Interviewer: How does a small helical protein grip a surface of greasy side chains and exposed backbone, where every polar group it buries needs a partner? Our target is subunit F of the V-type ATP synthase from Candidatus Verstraetearchaeota.

Target sequence: MKIVFIGNPGLSYGYKIFGIEPIPVTSKEEFLKAIEKVLRMNDIGIILLDSDFSSLVKDYIRNLKIKTTIPFIIEVPGLKSIPEMDIKLISIKR

Starting binder, a 65-residue minibinder: MSLREKKRELLEALKNRDYDKFNELLREIAKENPHYKIIFYIIQSVVEQNEDEDEALKIIVALLA

Designer: Every structure and outcome here comes from a computational model, plausible but untested by experiment. The binder's third helix lies across the target's helical Tyr15 and Phe18 and the strand bearing Ile74. Its second helix meets the target's tail, and its fourth reaches Ile3, Ile46 and Phe72.

Interviewer: What do Gln49→Asn and Leu63→Met do to the binder?

Designer: They are predicted to be strongly deleterious, leaving no reliable bound arrangement. Originally, Gln49 hydrogen-bonds to target Lys65 and the Glu75 backbone, while Leu63 rests against target Ile3 and Ile46. Asparagine may fall short, but either substitution could be responsible.

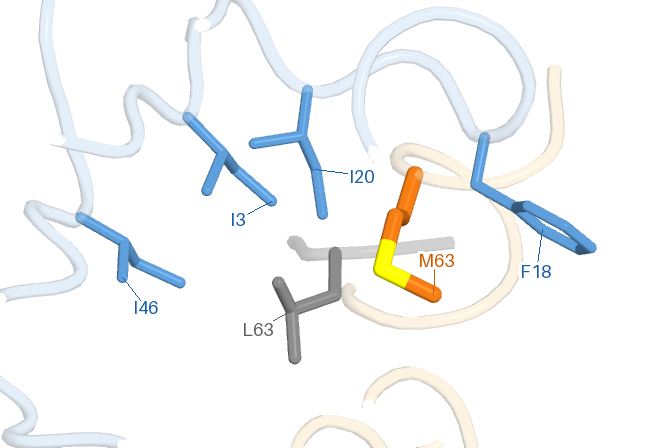
Leu63→Met near target Ile3 and Ile46, with the old side chain gray, the new one orange and target residues blue. Each close-up shows one of several predicted models, with close polar atoms joined by dashes; only those that persist from model to model count as bonds in the text.

Interviewer: And Leu3→Asn, Ile42→Val and Gln49→Asp?

Designer: The prediction is deleterious. Asn3 trades contact with target Phe18 for a hydrogen bond to the Ile17 backbone. Val42 retains target Tyr15 and Leu48 and adds Val76. The shorter Asp49 loses both of glutamine's hydrogen bonds, a plausible cause, though not an isolated one.

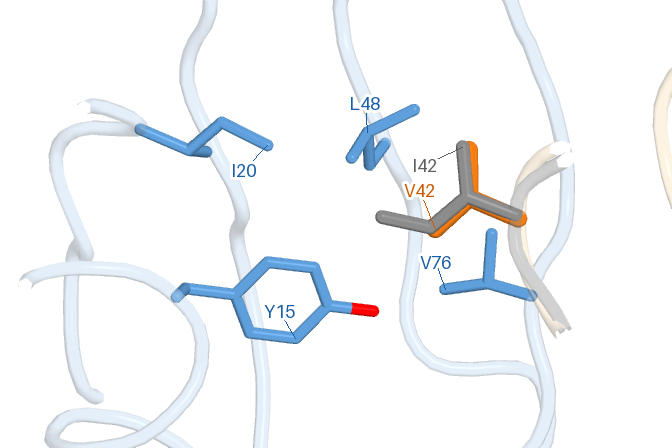
Ile42→Val among target Tyr15, Leu48 and Val76.

Interviewer: What about Lys37→Leu, Gln44→Val and Ser45→Tyr, all in the third helix?

Designer: This variant is predicted to be severely deleterious, and the model cannot place it with confidence. Lys37 originally touches target Ile87, while the other two only graze the target. Tyrosine might crowd the target strand around Val76, but that is conjecture.

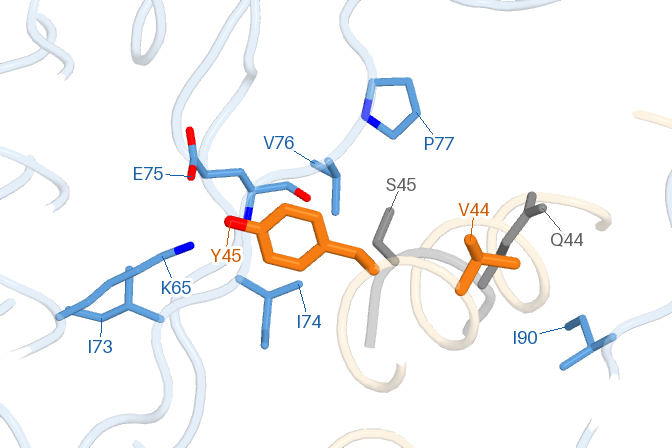
Ser45→Tyr and Gln44→Val laid onto the earlier design's pose, near target Ile74, Val76 and Ile90.

Interviewer: Suppose we combine Tyr19→Ile, Glu53→Asp and Leu63→His.

Designer: Again the predicted effect is strongly deleterious, with no dependable pose. Tyr19 and Glu53 normally lie against the target's tail around Lys93, and both get smaller. Histidine also brings polarity to a greasy patch. Their effects cannot be separated.

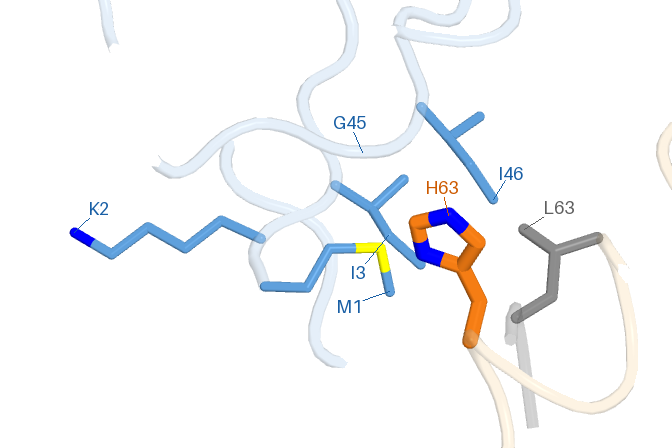
Leu63→His laid onto the earlier design's pose, near target Ile3 and Ile46.

Interviewer: How does Ile59→Gln fare alone?

Designer: It is predicted to be deleterious. Glutamine still meets target Phe72, but binder Leu63 loses target Ile3 and binder Leu26 loses Ile90. An amide probably sits poorly in these hydrophobic surroundings.

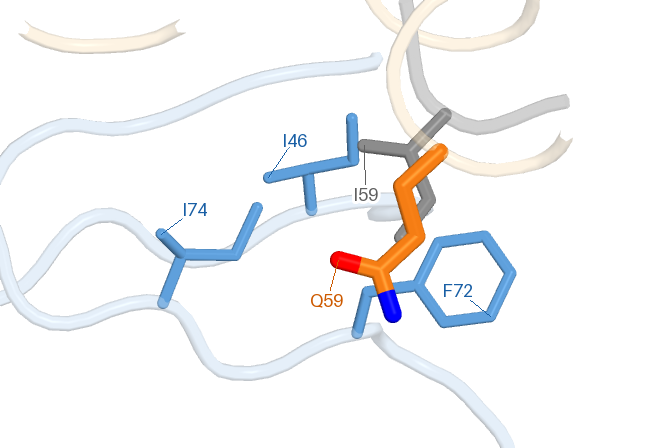
Ile59→Gln beside target Ile46, Phe72 and Ile74.

Interviewer: And Ile38→Leu?

Designer: That comes out neutral in the prediction. Both isomers cover target Gly14 and Tyr15, so the branching seems unimportant. The starting design remains the running best.

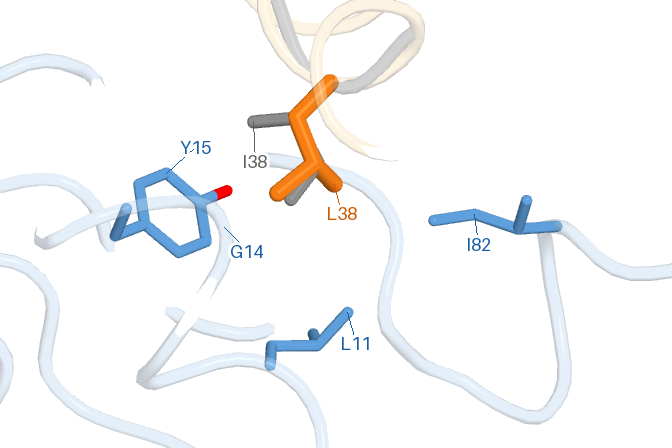
Ile38→Leu beside target Gly14 and Tyr15.

Interviewer: What happens with Tyr41→Ala?

Designer: It is predicted to be neutral and is not kept. Alanine still touches target Pro77 but gives up Ile82 and a hydrogen bond to the Pro83 backbone. The ring appears dispensable despite those contacts.

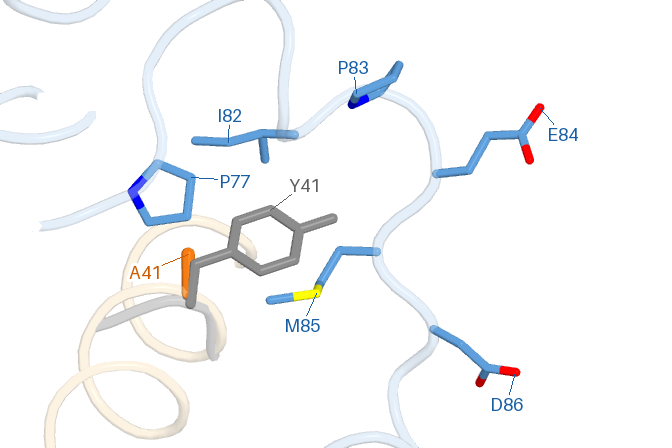
Tyr41→Ala near target Pro77, Ile82 and Pro83.

Interviewer: Take Phe40→Tyr with Glu55→Lys.

Designer: The pair is predicted to be beneficial and becomes the running best. Phe40 touched target Ile87, whereas Tyr40 hydrogen-bonds to the backbone of target Glu84 and Met85. Position 55 meets target Phe72 with either charge. The hydroxyl securing a loop is the likelier explanation, though unproven.

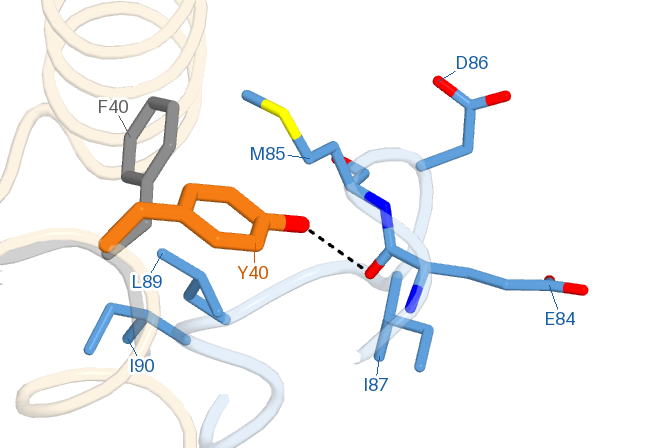
Phe40→Tyr beside target Glu84, Met85 and Ile87.

Interviewer: On that background, what does Ile42→Thr do?

Designer: It is predicted to be beneficial, so it carries forward. Isoleucine simply rested against target Tyr15 and Leu48. Threonine keeps Leu48, adds Val76 and hydrogen-bonds to Tyr15. It probably suits this spot because its methyl serves the greasy neighbors while its hydroxyl finds a partner.

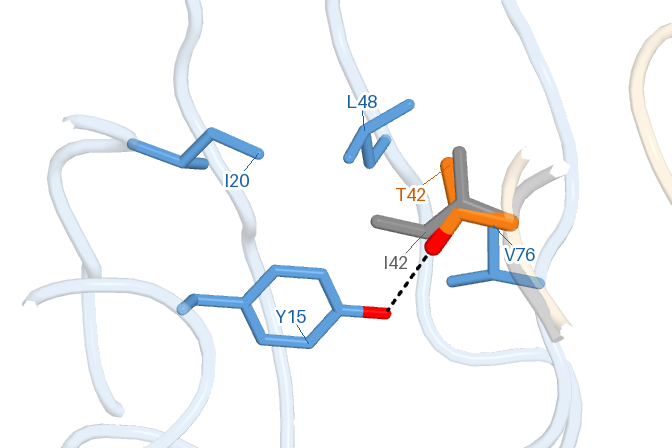
Ile42→Thr among target Tyr15, Leu48 and Val76.

Interviewer: How about Ile39→Val, Lys58→Ile and Ala62→Tyr?

Designer: Together they are predicted to be deleterious. Positions 39 and 58 keep target Phe18 and Phe72, respectively. Tyr62 reaches further than alanine, contacting target Gly45 and Ile46 and hydrogen-bonding to the Met1 backbone. The contacts don't explain the setback.

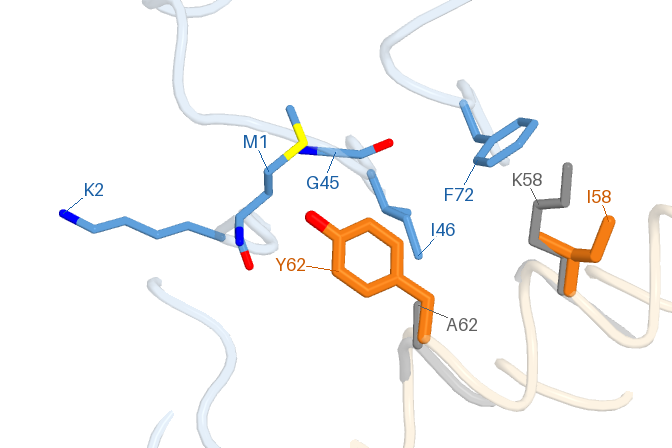
Ala62→Tyr and Lys58→Ile near target Met1, Ile46 and Phe72.

Interviewer: What if Tyr41→Ala comes with Asn50→Ser, Leu63→Ile and Ala65→Ser?

Designer: A beneficial result is predicted, and all four enter the running best. Ala41 keeps target Pro77 and Met85, while binder Lys37 takes over contact with target Ile82 and the hydrogen bond to the Pro83 backbone. Ser50's backbone gains a bond to target Arg94. Ile63 keeps target Ile3 but loses Ile46, and Ser65 has no lasting contact. Removing the ring may make room for the lysine, but the credit belongs to the group.

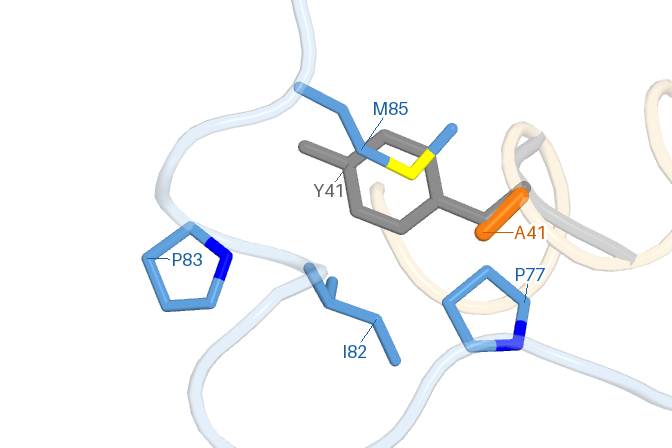
Tyr41→Ala near target Pro77, Ile82, Pro83 and Met85.

Interviewer: And Arg27→Ala, His35→Tyr and Lys55→Glu?

Designer: These are predicted to be beneficial, giving a new running best. Tyr35 extends histidine's contact with target Tyr13 to Gly14, perhaps because a larger ring covers more of that helix. Ala27 largely releases target Ile87, which binder Lys31 picks up. Position 55 returns to glutamate, still beside target Phe72, suggesting that lysine was not essential.

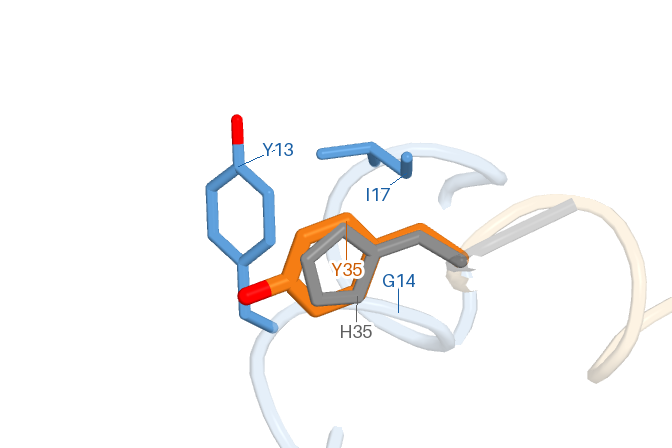
His35→Tyr beside target Tyr13, Gly14 and Ile17.

Interviewer: What do Lys31→Arg and Ile59→Ala give?

Designer: A neutral prediction, so neither is kept. Arginine touches target Ile87 as lysine does. Ala59 loses target Ile46 but holds Phe72. Given the glutamine result, polarity may matter more here than size.

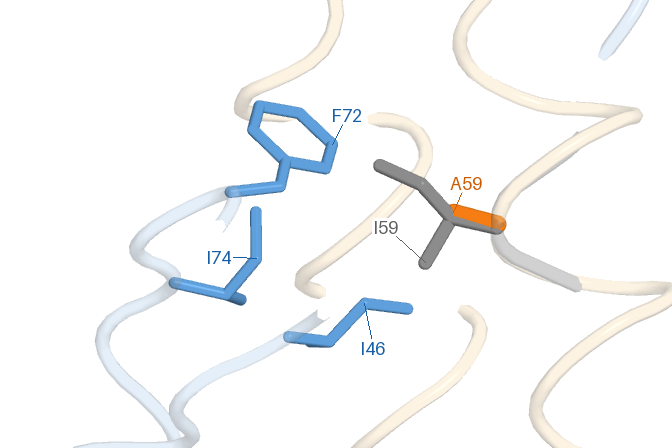
Ile59→Ala near target Ile46 and Phe72.

Interviewer: And Lys31→Arg by itself?

Designer: It too is predicted to be neutral. Either long side chain can presumably lay its hydrocarbon portion against target Ile87.

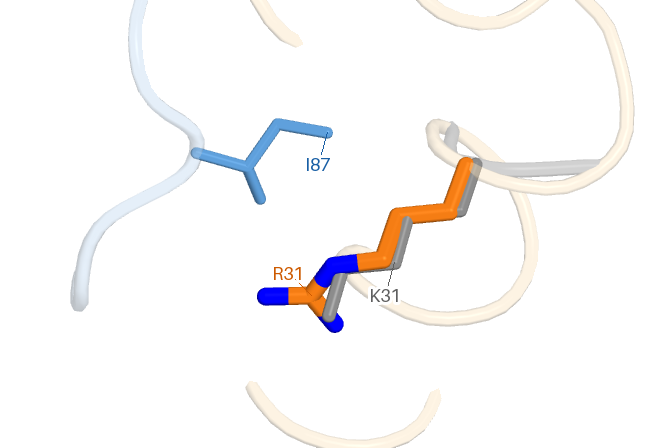
Lys31→Arg beside target Ile87.

Interviewer: What about Lys31→Arg with Ile39→Leu?

Designer: The predicted effect is neutral, and the running best stands. Arg31 keeps target Ile87 and Leu39 keeps Phe18. Binder Thr42 loses some nonpolar contact with target Tyr15 and Val76, at no evident cost.

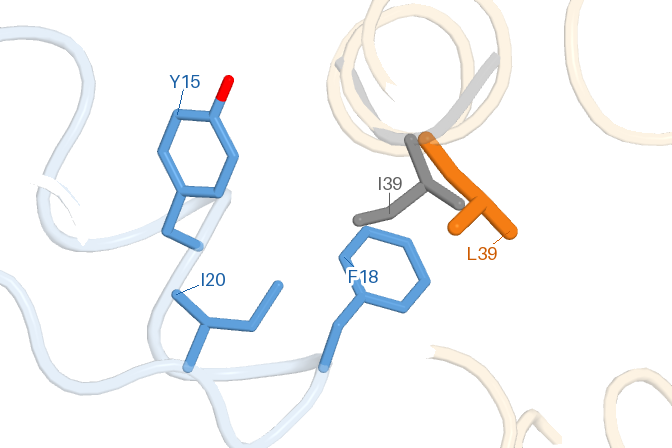
Ile39→Leu near target Tyr15, Phe18 and Ile20.

Interviewer: How do Tyr19→Gln and Phe22→Tyr fare?

Designer: They are predicted to be strongly deleterious. Gln19 touches target Ser91 instead of Ile92 and Lys93, and Tyr22 scarcely reaches Ile92, which phenylalanine contacted. Binder Lys37 also loses target Ile82. Uncovering the tail's hydrophobic side chain probably hurts, though neither substitution is isolated.

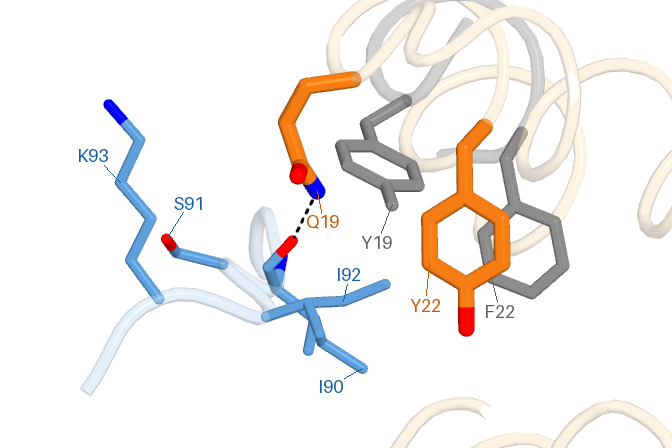
Tyr19→Gln and Phe22→Tyr near target Ser91, Ile92 and Lys93.

Interviewer: Which design is best overall?

Designer: The one carrying Arg27→Ala, His35→Tyr, Phe40→Tyr, Tyr41→Ala, Ile42→Thr, Asn50→Ser, Leu63→Ile and Ala65→Ser. It is predicted to be far better than the start, with a confidently modelled interface.

Its sequence: MSLREKKRELLEALKNRDYDKFNELLAEIAKENPYYKIIYATIQSVVEQSEDEDEALKIIVAILS

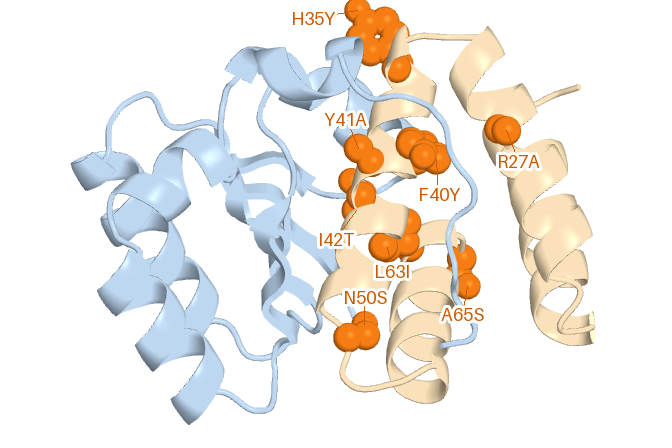
The final complex, with the target pale blue, the binder pale orange and side chains that differ from the start as orange spheres.

Interviewer: So what does this target want from a binder?

Designer: The predictions favor hydrophobic coverage with well-placed hydrogen bonds. On the binder, that means aliphatic residues at 38 and 39 against target Tyr15 and Phe18, nonpolar ones at 59 and 63 facing Phe72 and Ile3, and aromatic Tyr19 and Phe22 over Ile92.

Among the polar contacts, binder Thr42, paired with target Tyr15, has the clearest support. Evidence from combined substitutions also favors binder Tyr40 and Lys37 bonding to the target's loop backbone, Gln49 reaching target Lys65 and Glu75, and Tyr35 covering target Tyr13. Binder position 41 can be small, and 31 accepts lysine or arginine.

The predictions argue against glutamine at binder position 59 and, less directly, against shortening Gln49, removing the ring at 19, or adding bulk at 45 or 62.